A tyrosine on a helix of Enterocin A Immunity, from Leuconostoc fallax, marks the site studied here. It lies beside a hydrophobic patch of phenylalanine, leucine and alanine, rimmed by charged and polar side chains. The binder was a nanobody.

Target sequence: MNKKDTALFSAIDIAYNDPDVKDNADLARILLNSAKALENGVNRQTIKTKLNNAIVGYSLTHNMKLPAAIVKLHQIISPSAEFSRGIPAIGQWLSR

Starting nanobody: QVQLQESGGGLVQAGGSLRLSCAASGHTLNIHRMGWFRQAPGKEREFVGAINWRDGSTSYADSVKDRFTISRDNAKNTVYLEMNNLKPEDTAVYYCAAQILSGARMSDERTIAYWGQGTQVTVSS

All structures and binding outcomes here were computed, and none was measured. Numbering runs sequentially along each chain, with no antibody scheme.

At the start, the nanobody's CDR3 loop laid Ile100 and Leu101 across the patch, from the target's Phe9 to that tyrosine, Tyr16. Its Ser102 hydrogen-bonded to the target's Asp13 and Asn17. Each variant was made from, and compared with, the baseline, meaning the best design so far.

## Variant 1: positions 27, 99 and 107

The replacements were His27 to Asn in CDR1, with Gln99 to Thr and Ser107 to Arg in CDR3. His27 had grazed the target's Glu39, and the other two had no lasting contact.

The variant outperformed the start in silico and became the baseline. The new residues touched no more than the old, and the binder's Arg105 came near the like-charged target Lys22, so the contacts did not explain the gain.

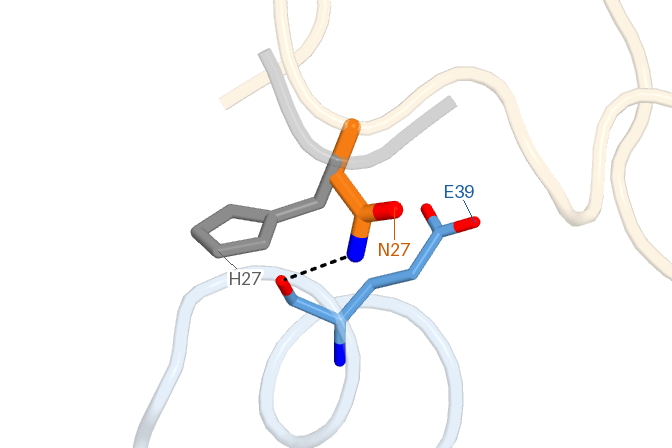
His27 to Asn beside Glu39, with the old side chain gray, the new one orange and target residues blue. The close-ups each come from a single predicted structure, whose polar contacts are dashed; a bond that most other predictions lack is treated as absent in the text.

## Variant 2: positions 53 and 110

Trp53 to Met, in CDR2, accompanied Arg110 to Tyr, in CDR3. Trp53 had no steady partner, while Arg110 only brushed the target's Ala25 and Leu32.

This was a better predicted binder, and both replacements were kept. Tyr110 packed against the target's Ala25, Ala28 and Arg29, hydrogen-bonded to the Lys22 backbone, and bonded to Arg29 through its own backbone. A neutral ring plausibly suited this partly nonpolar, positively charged surface better than arginine. Met53 made no steady contact, though its share was not isolated.

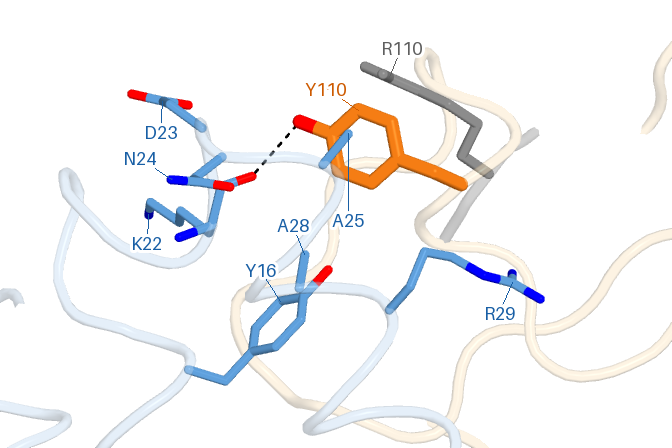
Arg110 to Tyr near the target's Lys22, Ala25, Ala28 and Arg29.

## Variant 3: positions 109 and 112

Two CDR3 replacements came together, Glu109 to Lys and Ile112 to Leu. Glu109 had no regular contact, and Ile112 lightly touched the target's Arg29 and Leu32.

By the model, the pair was far less likely to bind. No reliable pose emerged. The charge reversal or the altered branching may have disturbed the loop, but the old contacts offered little explanation.

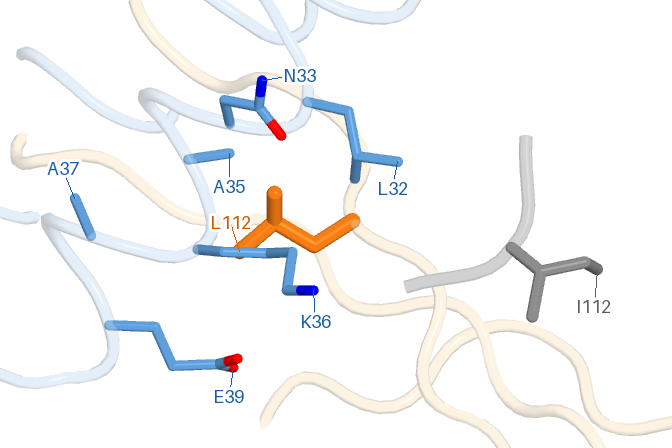
Ile112 to Leu, overlaid on the baseline pose, near the target's Leu32 and Lys36.

## Variant 4: positions 30 and 100

Asn30 to Arg, in CDR1, was paired with Ile100 to Thr. Asn30 had rested on the target's Phe9 and hydrogen-bonded to Glu39. Ile100 had covered Phe9, Leu32, Ala35 and Lys36.

The combination was expected to hurt greatly. Arg30 formed a salt bridge with Glu39 and packed on the target's Met1 and Phe9, but Thr100 only skimmed Phe9 and Glu39. The new ion pair probably could not repay the lost hydrophobic packing.

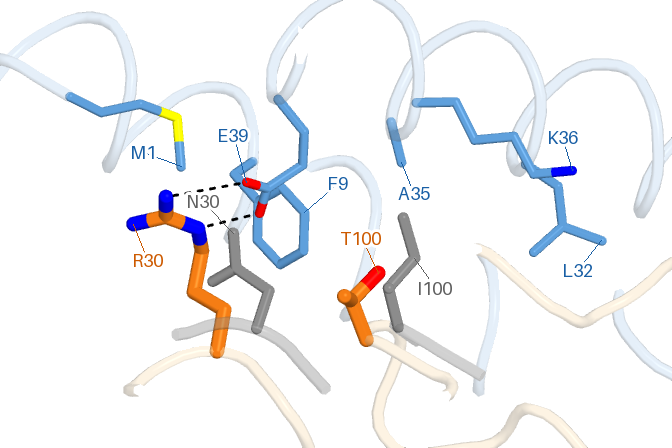
Asn30 to Arg and Ile100 to Thr around the target's Phe9, Leu32 and Glu39.

## Variant 5: positions 113 and 114

At the end of CDR3 came Ala113 to Tyr and Tyr114 to Leu. Both originals had packed on the target's Lys36. Ala113 also bonded to it through the backbone, and Tyr114 hydrogen-bonded to Glu39.

The variant underperformed badly in silico. Tyr113 kept the packing without the bond, Leu114 had no stable contact, and the binder's Gln1 lost its backbone bond to the target's Asn40. Losing these polar anchors was the likely cause.

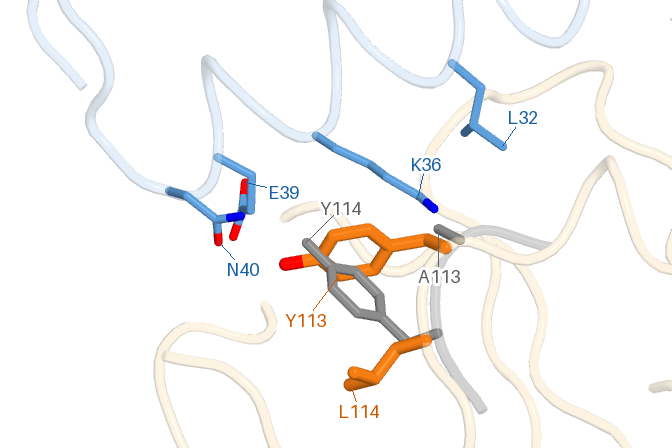
Ala113 to Tyr and Tyr114 to Leu by the target's Lys36, Glu39 and Asn40.

## Variant 6: position 111

The sole replacement was Thr111 to Ala, at a CDR3 residue that had grazed the target's Tyr16 and Leu32.

It was expected to help and joined the baseline. Ala111 touched the same residues just as lightly, while the binder's Arg105 gained packing on the target's Lys22. Removing a branched, polar side chain may have let the loop settle against the target.

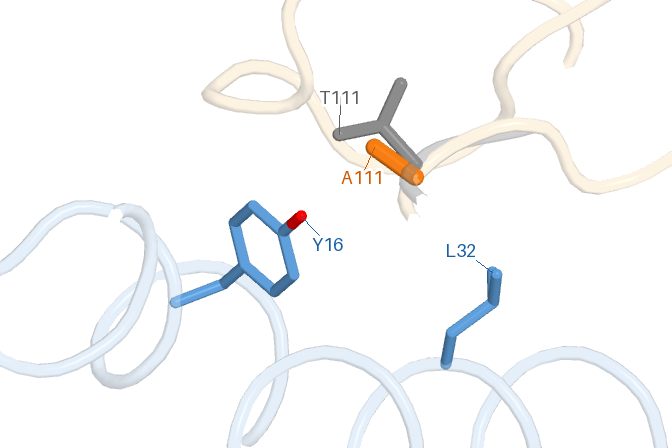
Thr111 to Ala near the target's Tyr16 and Leu32.

## Variant 7: position 100

Ile100 to Asn was tried alone. The isoleucine had packed on the target's Phe9, Leu32, Ala35, Lys36 and Glu39.

A poorer predicted binder resulted. Asn100 packed on Glu39 and hydrogen-bonded to it, but left the other four residues. An exposed hydrogen bond must compete with water, so it was probably worth less than covering a nonpolar patch.

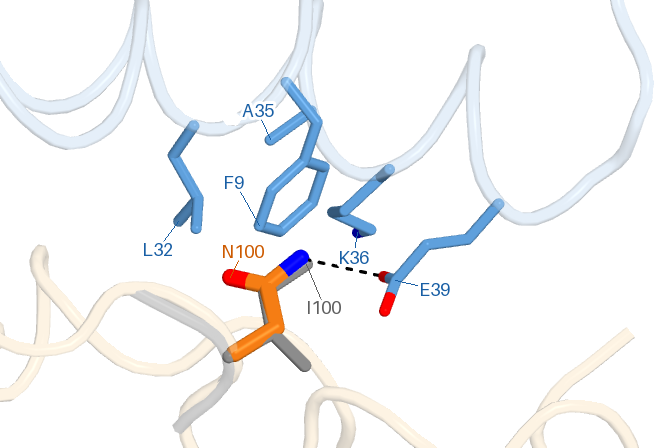
Ile100 to Asn among the target's Phe9, Leu32, Ala35, Lys36 and Glu39.

## Variant 8: positions 30 and 100

Next came Asn30 to His with Ile100 to Glu. Asn30 had contacted the target's Phe9 and Glu39, and Ile100 had spanned the patch between Phe9 and Lys36.

The model made binding much less likely. His30 packed on the target's Met1, Phe9 and Glu39 without a hydrogen bond. Glu100 abandoned the patch and sat near Glu39, which also lost its bonds to the binder's Asn27 and Tyr114. Charge repulsion probably compounded the lost packing.

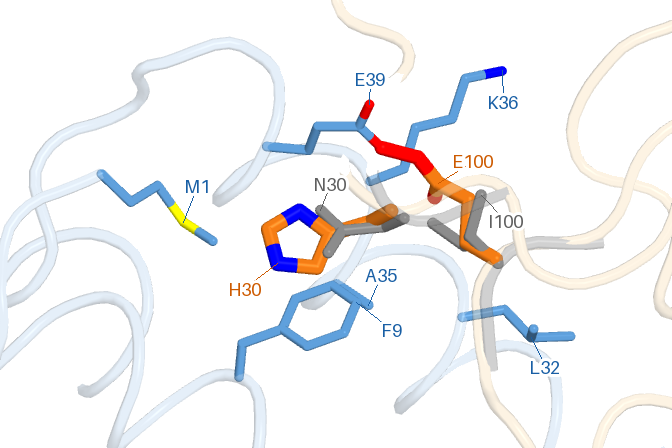
Ile100 to Glu and Asn30 to His near the target's Phe9 and Glu39.

## Variant 9: positions 30 and 101

Asn30 to Arg returned, now with Leu101 to Gln. Asn30 had touched the target's Phe9 and Glu39, while Leu101 had packed on Phe9, Asp13, Tyr16, Leu32 and Ala35.

This proved a far poorer predicted binder. Gln101 hydrogen-bonded to Asp13 but packed only on Tyr16, and Arg30 lay against the target's Met1, Phe9 and Glu39 with no salt bridge. A polar amide seemed a weak substitute for leucine, although the arginine may have contributed.

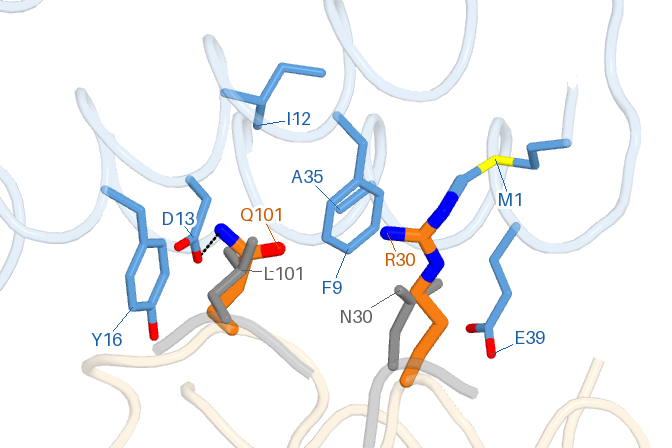
Leu101 to Gln and Asn30 to Arg near the target's Phe9, Asp13, Tyr16 and Glu39.

## Variant 10: positions 101, 105 and 108

CDR3 received Leu101 to Ala, Arg105 to Leu and Asp108 to Glu. Leu101 had occupied the patch beside the target's Tyr16. Arg105 had packed on Lys22 and formed a salt bridge with Asp23, and Asp108 had grazed Lys22.

Together they were expected to hurt severely, and no dependable pose was found. Alanine would leave the patch underfilled and Leu105 could not form the salt bridge, but the causes could not be separated.

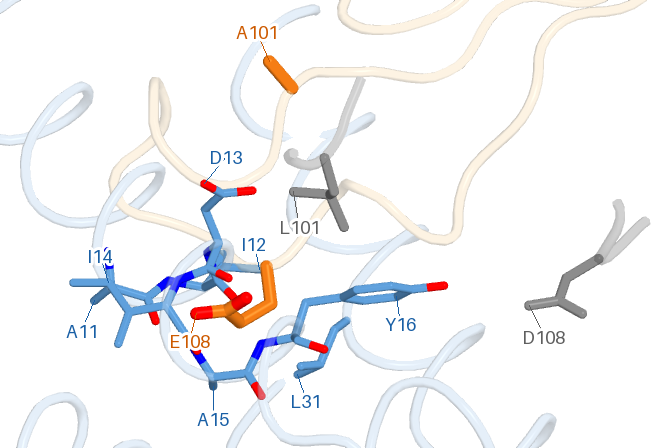
Leu101 to Ala and Asp108 to Glu, overlaid on the baseline pose, with the target's Ile12, Asp13 and Tyr16.

## Variant 11: positions 110, 111 and 114

The replacements were Tyr110 to Ser, Ala111 to Val and Tyr114 to Trp. Tyr110 had engaged the target's Lys22, Ala25, Ala28 and Arg29. Ala111 had brushed Tyr16 and Leu32, and Tyr114 had contacted Lys36 and Glu39.

In silico, the variant underperformed by a wide margin. Ser110 merely skimmed Arg29 and Leu32, Val111 added nothing, and Trp114 stayed on Lys36 without bonding to Glu39. Each tyrosine probably supplied a useful pairing of ring and hydroxyl.

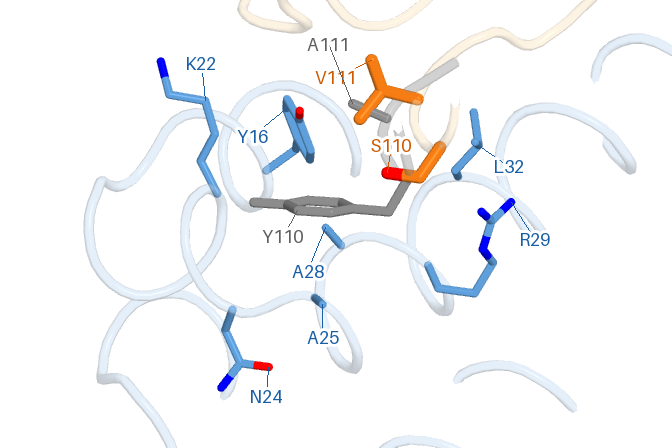
Tyr110 to Ser and Ala111 to Val near the target's Tyr16, Ala28, Arg29 and Leu32.

## Variant 12: positions 101 and 103

Leu101 to Trp was combined with Gly103 to Val. The leucine had sat between the target's Phe9, Tyr16 and Leu32, and the glycine backbone had hydrogen-bonded to Asn17.

The design was far less likely to bind, by the model, which could not place it with confidence. Tryptophan may have been too bulky, or branched valine may have strained the loop.

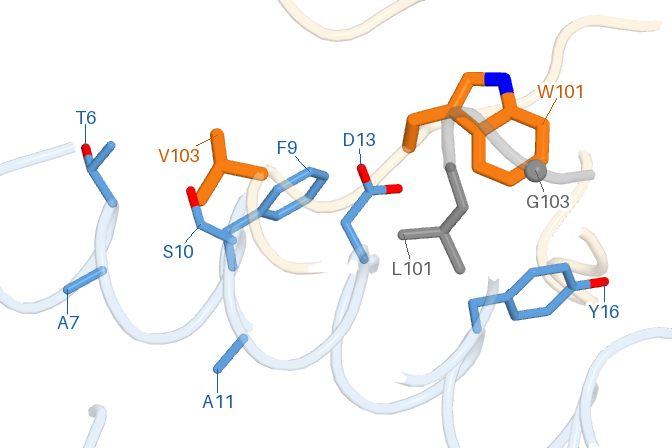
Leu101 to Trp and Gly103 to Val, overlaid on the baseline pose, with the target's Phe9, Asp13 and Tyr16.

## Variant 13: position 101

Leu101 to Lys stood alone, changing a residue that packed on the target's Phe9, Asp13, Tyr16, Leu32 and Ala35.

It gave a much poorer predicted binder with no convincing pose. Although Asp13 offered an opposite charge, burying lysine among nonpolar neighbours was probably too costly.

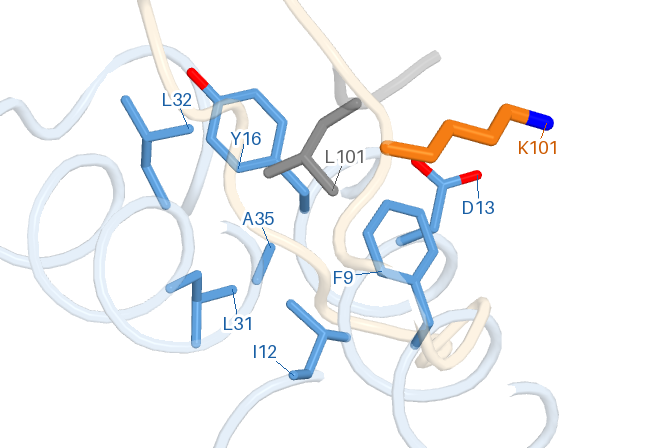
Leu101 to Lys, overlaid on the baseline pose, among the target's Phe9, Asp13, Tyr16 and Leu32.

## Variant 14: positions 103 and 113

Gly103 to Ser came with Ala113 to Pro. Their backbones had bonded to the target's Asn17 and Lys36, respectively, and Ala113 had also packed on Lys36.

The pair was expected to hurt substantially. Ser103 packed on Asn17, but both it and the binder's Ser102 lacked hydrogen bonds to that residue. Pro113 kept its backbone bond and lost its packing. The binder's Ile100 also left the target's Leu32, suggesting a shifted loop, though neither replacement was isolated.

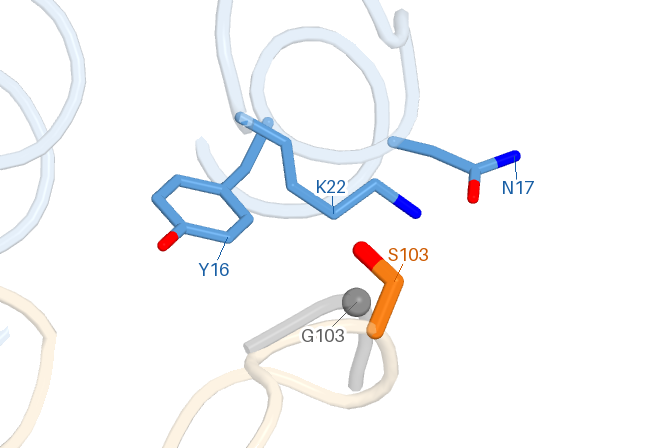
Gly103 to Ser near the target's Tyr16, Asn17 and Lys22.

## Variant 15: positions 27 and 101

Asn27 to Leu accompanied Leu101 to Asp. In this baseline Asn27 hydrogen-bonded to the backbone of the target's Glu39, while Leu101 filled the patch next to Asp13.

The variant heavily underperformed in silico and yielded no trustworthy pose. Aspartate would put a negative charge on a nonpolar surface beside another, and Leu27 could not make a side-chain hydrogen bond. Both may have mattered.

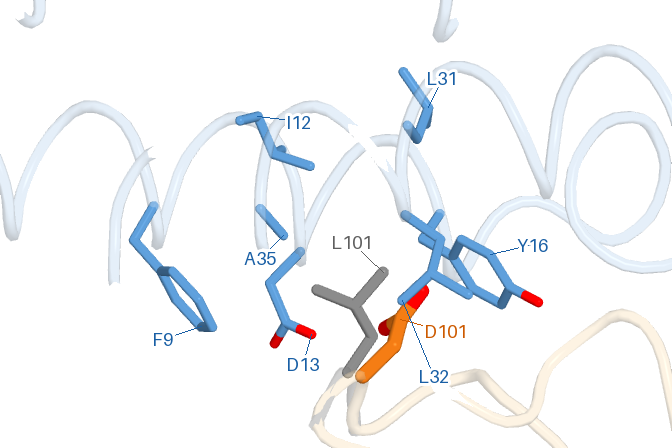
Leu101 to Asp, overlaid on the baseline pose, near the target's Phe9, Asp13, Tyr16 and Leu32.

## Variant 16: position 103

Gly103 to Glu was made alone, where the backbone had bonded to the target's Asn17.

Predicted binding was about unchanged, and the baseline kept glycine. Glu103 packed on Asn17 and formed a salt bridge with the target's Lys22, while the Asn17 hydrogen bonds from binder positions 102 and 103 disappeared. Gains and losses apparently cancelled, so glycine was not essential.

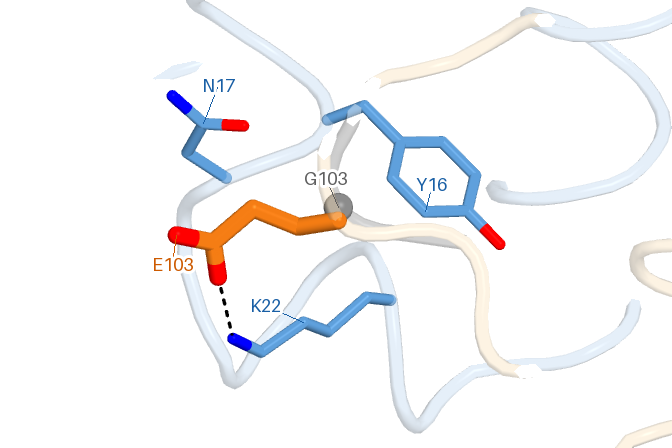
Gly103 to Glu beside the target's Tyr16, Asn17 and Lys22.

## Variant 17: position 104

Ala104 to Tyr enlarged a CDR3 residue that had rested on the target's Tyr16.

By the model, binding became far less likely. Tyr104 packed on the target's Tyr16, Lys22 and Ala28 and bonded to the Lys22 backbone. Meanwhile, the binder's Arg105 and Tyr110 lost packing on Lys22 and Arg29, respectively. The new ring probably competed for surface its neighbours already used.

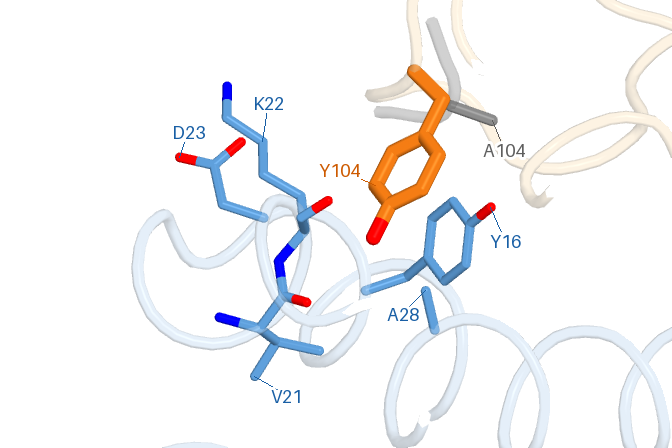
Ala104 to Tyr near the target's Tyr16, Lys22 and Ala28.

## Variant 18: position 108

Asp108 to Leu changed a CDR3 residue that had only brushed the target's Lys22.

The result was a far poorer predicted binder, without a credible pose. So slight a contact did not explain this. Aspartate may have helped shape the loop.

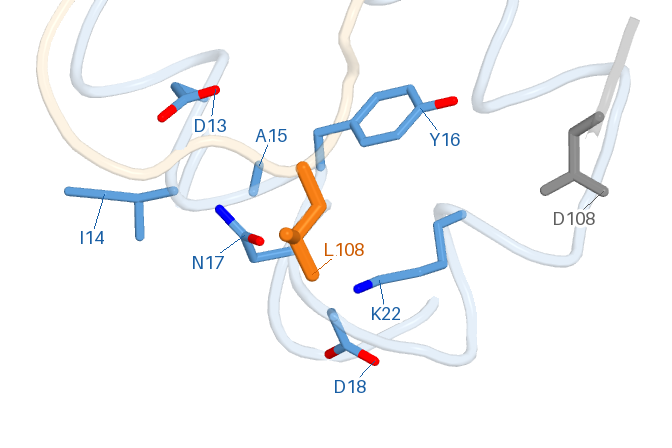
Asp108 to Leu, overlaid on the baseline pose, with the target's Tyr16, Asn17 and Lys22.

## What the target wanted

Variant 6 was the best overall, a far better predicted binder than the start, with a confidently modelled interface. It carried His27 to Asn, Trp53 to Met, Gln99 to Thr, Ser107 to Arg, Arg110 to Tyr and Thr111 to Ala.

Final nanobody: QVQLQESGGGLVQAGGSLRLSCAASGNTLNIHRMGWFRQAPGKEREFVGAINMRDGSTSYADSVKDRFTISRDNAKNTVYLEMNNLKPEDTAVYYCAATILSGARMRDEYAIAYWGQGTQVTVSS

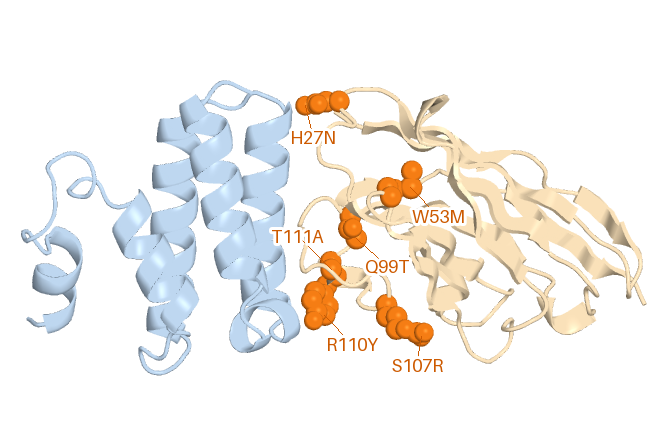
The final complex, with the target pale blue, the binder pale orange and side chains differing from the start as orange spheres.

The predictions favored medium-sized aliphatic side chains at the centre, with the binder's Ile100 and Leu101 covering the target's Phe9, Tyr16, Leu32 and Ala35. Beside them, they favored a ring at binder position 110, lying on the target's Ala25, Ala28 and Arg29, and small residues at binder positions 104 and 111.

Around the rim, the preferred design used polar partners. The binder's Asn27, Asn30 and Tyr114 bonded to the target's Glu39, Ser102 to Asp13 and Asn17, Arg105 to Asp23, and the Ala113 backbone to Lys36. Most were never tested singly.

The predictions argued against polar or charged residues at binder positions 100 and 101, even when they gained a hydrogen bond, and against a bulky ring at 104. They also favored keeping the binder's Asp108, despite its slight contact with the target.